Mutating a minibinder against glutathione S-transferase GST-6.0

A proline that follows three consecutive leucines is the landmark of this site on GST-6.0, a bacterial glutathione S-transferase. A glutamate and an arginine lie just beyond it, and a separate stretch of the chain adds a phenylalanine, a histidine and another proline. The binder is a helical protein of 71 residues.

Target sequence: MLKLHFAPNSRAQRSLWLLEELGLPYELNRMDFHPKDLKSDDHKARHPLGRIPVLDDGDISIFESGAIAEYILERHKNGGLKPAVDDPIYPEYLQWFHYCEGMVMPPVNTIVVHTLLLPPERQDETVRGQAQRLLTRALAPVNDAMEGREYILGDFSVVDTMLGHAIYMSNRLGCVTDEMTNLKAYVERLETRPAFQKAMSA

Starting binder: SKYPYKELKSIKDAKELLKAYVSERGLQVPIDDEVGKIIYEKYKEIKSKGLSVKEVVLELLSYFVDIYLFV

This is the structural model for those sequences.
Amino acid sequence: MLKLHFAPNSRAQRSLWLLEELGLPYELNRMDFHPKDLKSDDHKARHPLGRIPVLDDGDISIFESGAIAEYILERHKNGGLKPAVDDPIYPEYLQWFHYCEGMVMPPVNTIVVHTLLLPPERQDETVRGQAQRLLTRALAPVNDAMEGREYILGDFSVVDTMLGHAIYMSNRLGCVTDEMTNLKAYVERLETRPAFQKAMSA
Amino acid sequence: SKYPYKELKSIKDAKELLKAYVSERGLQVPIDDEVGKIIYEKYKEIKSKGLSVKEVVLELLSYFVDIYLFV
Repeated sequence: MLKLHFAPNSRAQRSLWLLEELGLPYELNRMDFHPKDLKSDDHKARHPLGRIPVLDDGDISIFESGAIAEYILERHKNGGLKPAVDDPIYPEYLQWFHYCEGMVMPPVNTIVVHTLLLPPERQDETVRGQAQRLLTRALAPVNDAMEGREYILGDFSVVDTMLGHAIYMSNRLGCVTDEMTNLKAYVERLETRPAFQKAMSA
Repeated sequence: SKYPYKELKSIKDAKELLKAYVSERGLQVPIDDEVGKIIYEKYKEIKSKGLSVKEVVLELLSYFVDIYLFV
């Protein structure tokens, strides 16, 4: 039985979204950011920093939303929603999959810390402004690559549950500009998917 | 800011500070005695450095963000 350790408004939404897109059975352990749950010895045994998402598959616990996605596809759906290794699009799949946490999420994290989490007296406008510029610059190549495409690789794929989620968050932060018309339309398409709606409202 | 920049005299005071903080931000983070105790012990540690009460409270809230809110 798959069990997802989950909290709303987090990267765990990616894993929940993927499970729903695949129609896999799972148990949801909703952690409401309670420090007793997240920083407990039990959860630190699953994740060394007490973070989410974490996926349990029997005695296996795995963290990192990207690793969780690959694990699910290889062990539970025989690689569905990703290209085969010899598919001509496979290098682009790798590129955008890793672009999510490598290029997009670092400035997203900085913006969230300096707009929502820290007390206003500790927020830094220069740091926040630089992160906003870096995020907008990182999104522009994705907007260009999406020209003529419904989803990031063309057809819906696991990359959408990763980078698409990051772009959705970036749009909510105001960093998908009006000139990024492909990304604006893309976010609207994601919002029409029942699995996305369920994952974002959990 | 709606957070009191007052000395914390108890675990209860620490809990009240954190509850007000998360509530103002619309965060669904339950604050219990265990969190309150951890934060109060950290408060006493920070206070020993001779900072003003406001600076101690701000440093404490930054610690809380780093450890408990950034997931």

All structures and binding outcomes here are computational estimates, and none has been measured. Each candidate is made from the baseline, the best design so far, and compared with it. Mutated positions always belong to the binder.

1. What happens with E to Y at position 59 and Y to D at position 68, both in the third helix? The candidate is predicted to bind far more weakly. In the baseline, E59 forms a salt bridge with target R122, and Y68 rests against target P35 and K39. The mutations remove a complementary charge and a broad ring, and either loss could matter, but the candidate has no reliable modelled placement to show which. Neither is kept.

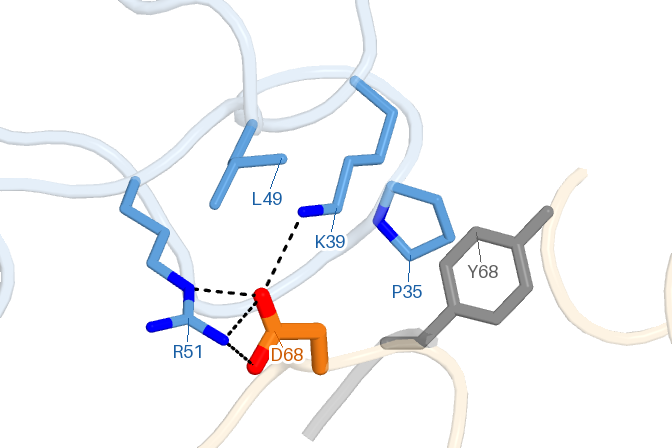
Y to D at position 68, with the old side chain in gray, the new one in orange and target P35, K39, L49 and R51 in blue. Only one of the repeated predictions is pictured each time, with dashes for its possible hydrogen bonds; the text follows the consensus of the predictions, so the two can differ.

2. How does Y to H at position 5, in the opening loop, fare with L to Y at position 69, in the third helix? The pair is computed to be unfavorable. Y5 hydrogen-bonds to target E121, which the shorter histidine only grazes. Y69 meets target L117 more fully than leucine does, and binder Y3 and R25 gain hydrogen bonds, while binder F70 loses its contact with target V113. The gains apparently fail to cover the costs, and the baseline stays.

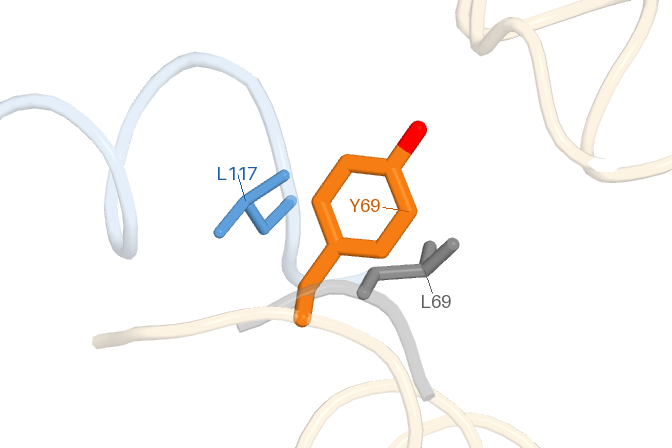
L to Y at position 69, beside target L117.

3. What follows from D to N at position 32 and L to Y at position 58? Predicted binding is much weaker, and both are dropped. Binder D32, in the loop after the first helix, hydrogen-bonds to target H34, while L58 in the third helix lies against target P119 and E121. Asparagine removes the charge beside the histidine, and tyrosine may be too large for the leucine's space. Both explanations are tentative because the new complex cannot be modelled with confidence.

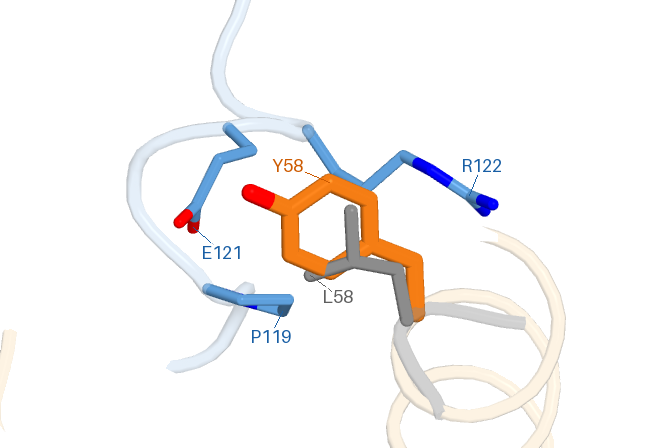
L to Y at position 58, overlaid on the baseline pose, with target P119, E121 and R122.

4. What about R to E at position 25, in the first helix, with V to F at position 65, in the third? This candidate is predicted to bind more weakly and is set aside. R25 donates hydrogen bonds to the backbone of target L116 and L118, something a charged glutamate cannot do. V65 sits against target L117 and L118, where a ring might be crowded. The candidate's placement is uncertain, so neither cause is established.

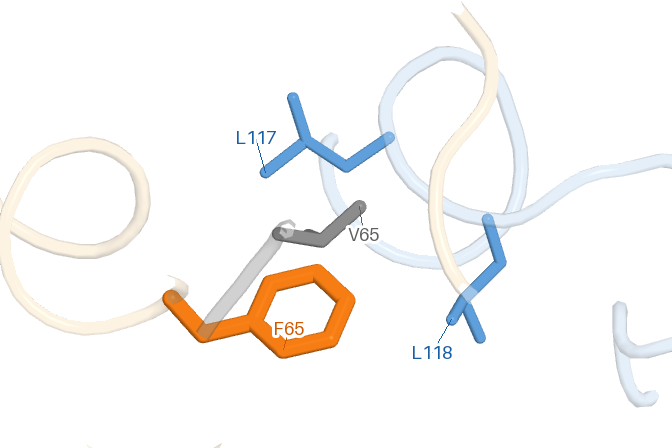
V to F at position 65, near target L117 and L118.

5. What does S to V at position 62 do on its own? The design is predicted to bind more tightly. Serine, in the third helix, hydrogen-bonds to target R122. Valine gives up that bond and nestles against target L118, P119 and R122. Covering leucine, proline and the carbon stem of arginine is plausibly worth more than a hydrogen bond that water could also supply. V62 joins the baseline.

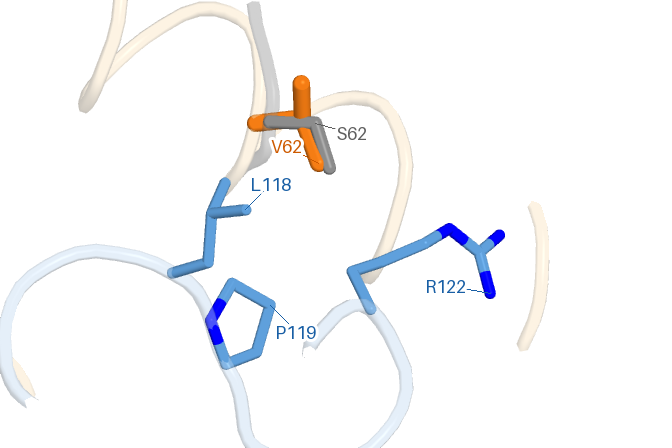
S to V at position 62, with target L118, P119 and R122.

6. How do E to Q at position 59 and V to F at position 62 compare with the new baseline? They are computed to be strongly unfavorable. E59 now only brushes target R122, whereas V62 fits against target L118, P119 and R122. An oversized ring at position 62 is therefore the likelier cause, though the mutations come together and yield no dependable pose. The baseline keeps E59 and V62.

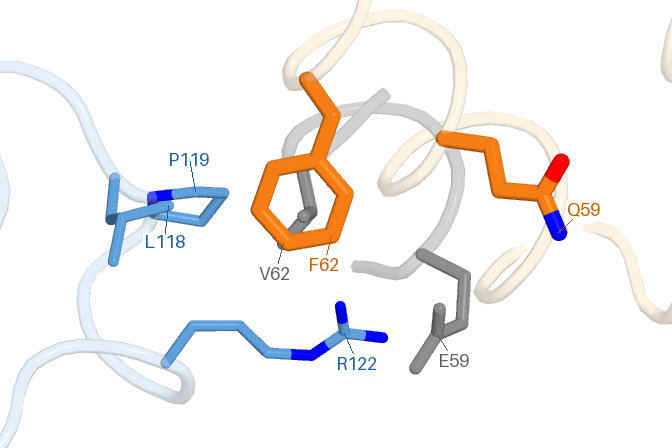
V to F at position 62 and E to Q at position 59, with target L118, P119 and R122.

7. What comes of V to T at position 35, in the second helix, and V to E at position 71, the last residue? Predicted binding is about the same. Threonine keeps valine's contact with target P35 but not with H34. At the tail, E71 trades valine's contact with target F33 for a salt bridge to target R11. Gains and losses may cancel, and neither mutation is carried forward.

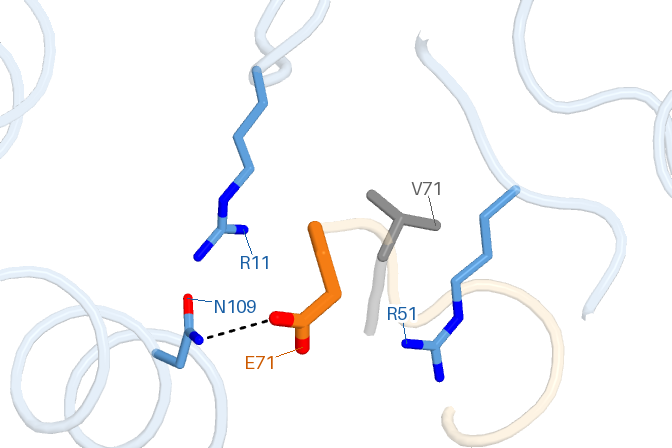
V to E at position 71, with the old binder overlaid on the new pose, near target R11, R51 and N109.

8. What is the effect of Y to R at position 5 with I to A at position 67, in the third helix? The computed effect is unfavorable. R5 forms a salt bridge with target E121, replacing tyrosine's hydrogen bond and packing, and binder Y3 also bonds to that glutamate. Where I67 hardly reaches target K39, A67 makes a backbone hydrogen bond to it. These seemingly useful contacts do not explain the result, and the baseline stands.

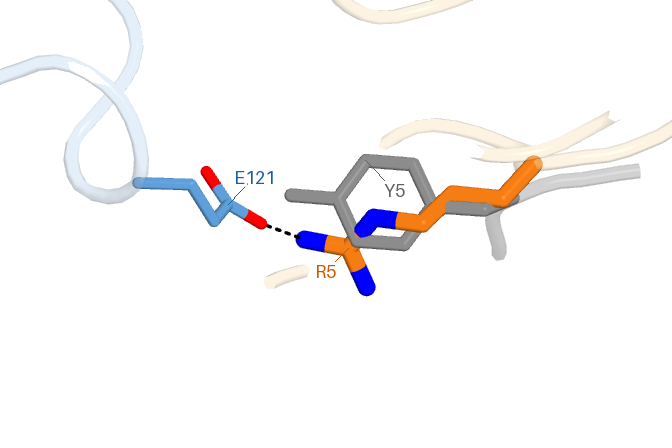
Y to R at position 5, beside target E121.

9. What if D to N at position 32 is paired with L to F at position 58? The candidate is predicted to bind far more weakly and is not kept. In the baseline, binder D32 bonds to target H34, and L58 fits among target P119, E121 and R122. The new contacts cannot be trusted, as the placement is uncertain. An aromatic ring may fit poorly at position 58, but both rings tried there come with N32, which could itself be responsible.

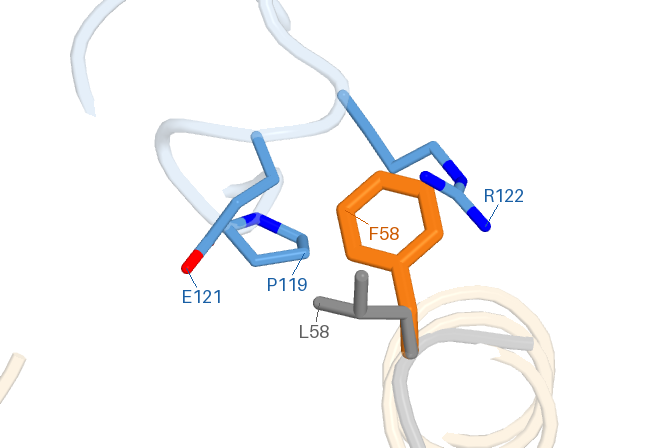
L to F at position 58, overlaid on the baseline pose, with target P119, E121 and R122.

10. Does R to K at position 25 make a difference? Computed binding is essentially unchanged. In this baseline, R25 leans on target L116 and hydrogen-bonds to its backbone. Lysine does both and also reaches the backbone of target L118. Either long, positive donor seems to suit these backbone carbonyls, and R25 remains.

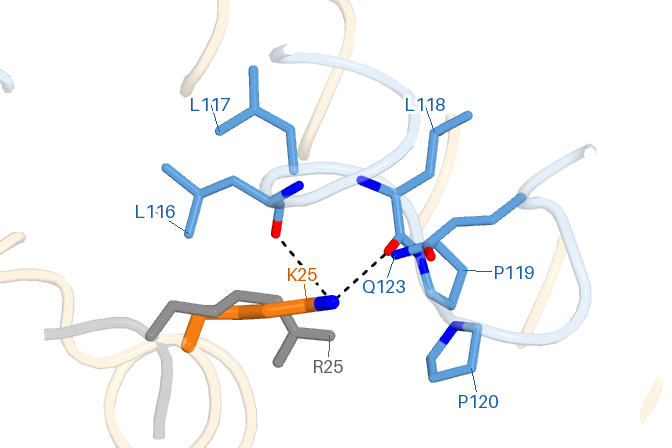
R to K at position 25, with target L116, L117, L118, P119, P120 and Q123.

11. How does the binder respond to Y to L at position 21 and P to Y at position 30? The combination is computed to be highly unfavorable. Y21, in the first helix, lays its ring against target P119 and bonds to the backbone of target L117. P30, in the following loop, touches target D32 and H34. Leucine cannot make the hydrogen bond, and replacing proline may loosen the loop, but no reliable pose confirms either idea. Both are discarded.

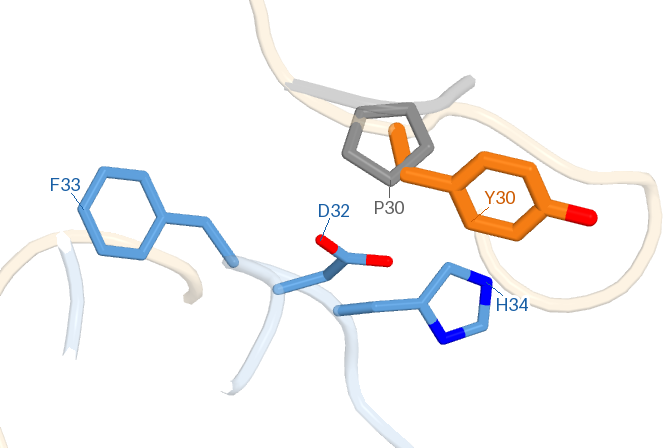
P to Y at position 30, overlaid on the baseline pose, with target D32, F33 and H34.

12. What does E to N at position 55, in the third helix, bring? Predicted binding holds about level. Glutamate's salt bridge with target R122 becomes a hydrogen bond from asparagine. This suggests that a neutral polar partner serves about as well here as a charged one. E55 stays.

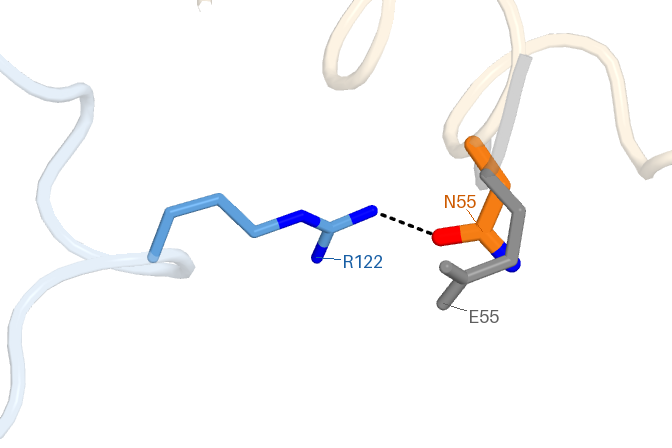
E to N at position 55, beside target R122.

13. Where do Y to Q at position 5 and Y to L at position 21 lead? The design is predicted to bind much more weakly. It adopts a different pose, in which Q5 has no lasting target contact and L21 only skims target L118 and P119. The tyrosines' hydrogen bonds to target E121 and L117 are gone, suggesting that one or both help orient the binder. The baseline retains them.

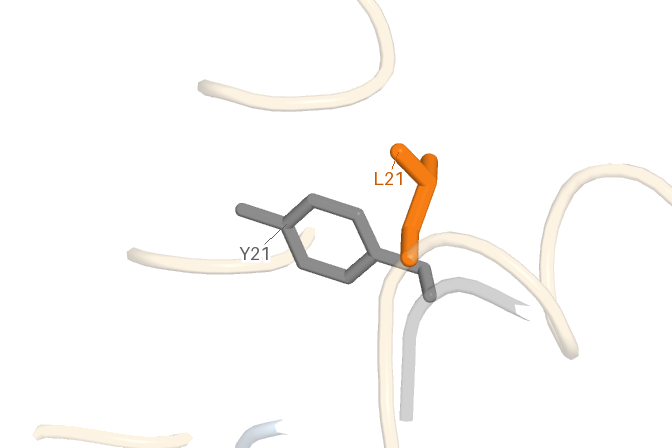
Y to L at position 21, with the old binder overlaid on the new pose and no target residue near enough to draw.

14. What results from K to R at position 2 and F to K at position 70, in loops at opposite ends of the binder? The pair is computed to be roughly neutral and is not adopted. Neither residue at position 2 steadily engages the target. K70 keeps phenylalanine's contact with target V113, perhaps through its carbon chain, but loses target R51. Binder R25 also loses its bond to target L116, and P30 its contact with target H34, with little apparent net cost.

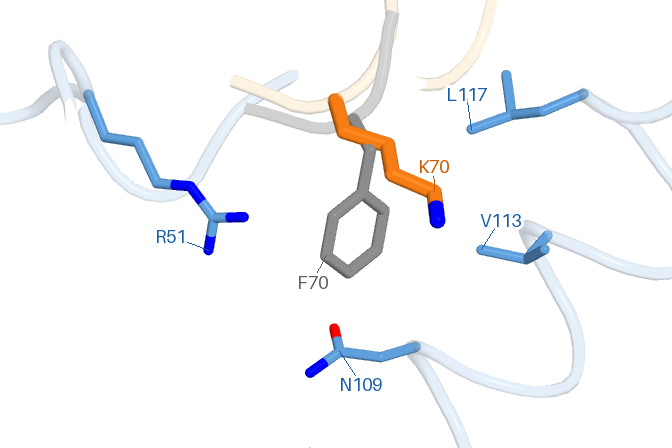
F to K at position 70, with target R51, N109, V113 and L117.

15. How does Y to H at position 5 fare alongside E to V at position 34, in the second helix? There is no clear change in predicted binding, so the baseline holds. H5 again only grazes target E121, while binder Y3 supplies a hydrogen bond to it. V34 settles against target H34, which glutamate scarcely meets. Either the new packing offsets a loss at position 5, or that loss is small and Y69 accounts for much of candidate 2's result.

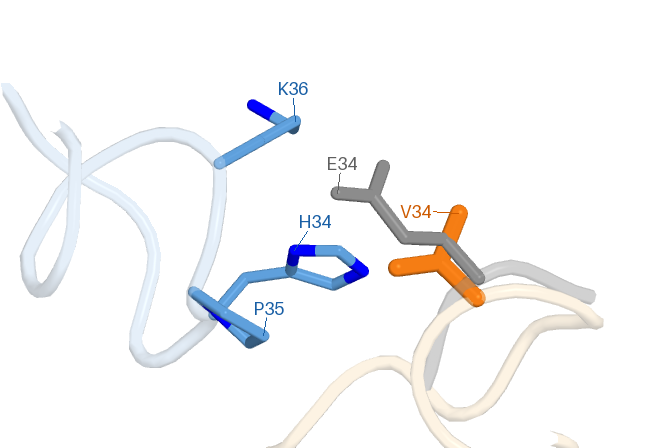
E to V at position 34, with target H34, P35 and K36.

16. What does Y to V at position 21 do alone? It is computed to be strongly unfavorable. Valine makes no steady target contact, losing both the hydrogen bond to the backbone of target L117 and the ring's cover of target P119. Binder L61 now meets that proline but apparently cannot compensate. This single mutation isolates the value of Y21, which is retained, and agrees with both candidates carrying leucine there.

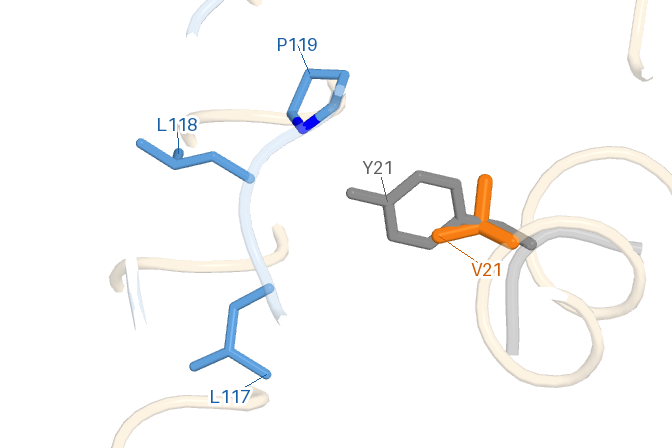
Y to V at position 21, with target L117, L118 and P119.

17. What happens with I to E at position 67 and F to I at position 70? The candidate is predicted to bind more tightly, and both mutations enter the baseline. E67, like the isoleucine before it, only brushes target K39. I70 lightly touches target R51, V113 and L117, where F70 rests more fully on the first two. A negative charge near the lysine may help, but the contacts give no clear explanation, and neither mutation can be credited alone.

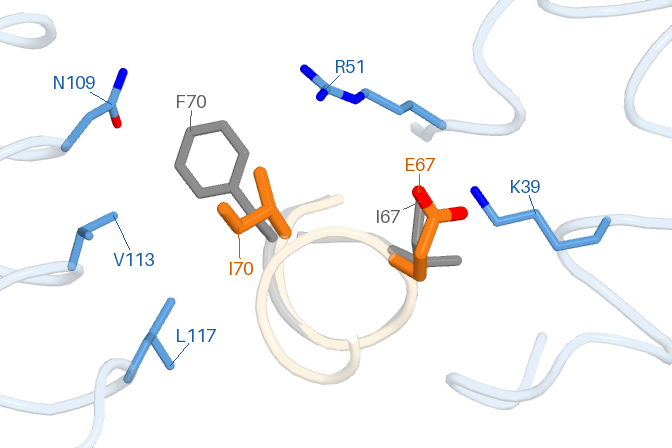
F to I at position 70 and I to E at position 67, with target K39, R51, N109, V113 and L117.

18. How do V to F at position 35 and I to M at position 39, both in the second helix, turn out? Together they are computed to be favorable, and both are kept. F35 meets target H34 and P35 as valine does, but offers their rings a broader surface. M39, like I39, has no steady target contact and may affect the binder's own packing. Elsewhere, binder Y68 gains contact with target K39, and the backbone of I70 bonds to target R51. The benefit could come from either mutation or both.

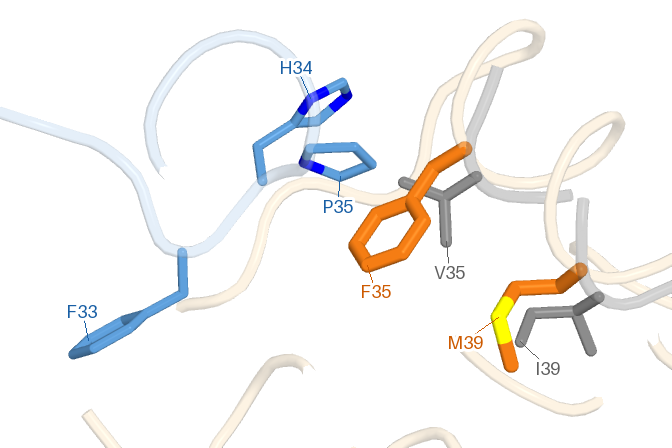
V to F at position 35 and I to M at position 39, with target F33, H34 and P35.

Candidate 18 is the best design overall. It differs from the start by F35, M39, V62, E67 and I70, has a confidently modelled interface and is predicted to bind far more tightly.

Final binder: SKYPYKELKSIKDAKELLKAYVSERGLQVPIDDEFGKIMYEKYKEIKSKGLSVKEVVLELLVYFVDEYLIV

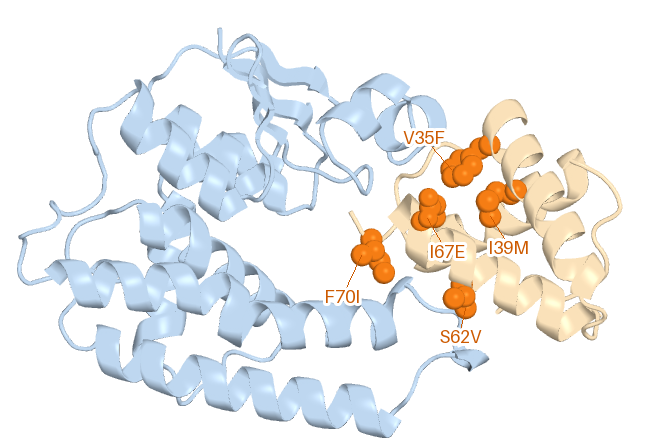
The whole final complex, with the target in pale blue, the binder in pale orange and side chains that differ from the start as orange spheres.

What does this target want from a binder? Around target L117, L118 and P119, the predictions favor a close nonpolar fit with hydrogen bonds to the backbone. The clearest evidence is for tyrosine at binder position 21 and valine at 62, with binder L58, L61 and V65 completing the surface. Position 25 accepts arginine or lysine as a donor, and position 55 accepts glutamate or asparagine opposite target R122.

Around target H34 and P35, the favored design presents P30, D32, F35 and Y68, with M39 away from the interface. Its E67 forms a salt bridge with target K39 in the final model, and the backbone of its I70 and V71 hydrogen-bonds to target R51 and I52. Support for these choices comes from paired mutations and is less direct.

The predictions argue most clearly against replacing Y21 with a smaller aliphatic residue. More tentatively, they disfavor aromatic rings at binder positions 58, 62 and 65, acidic residues at 25 and 68, and asparagine at 32.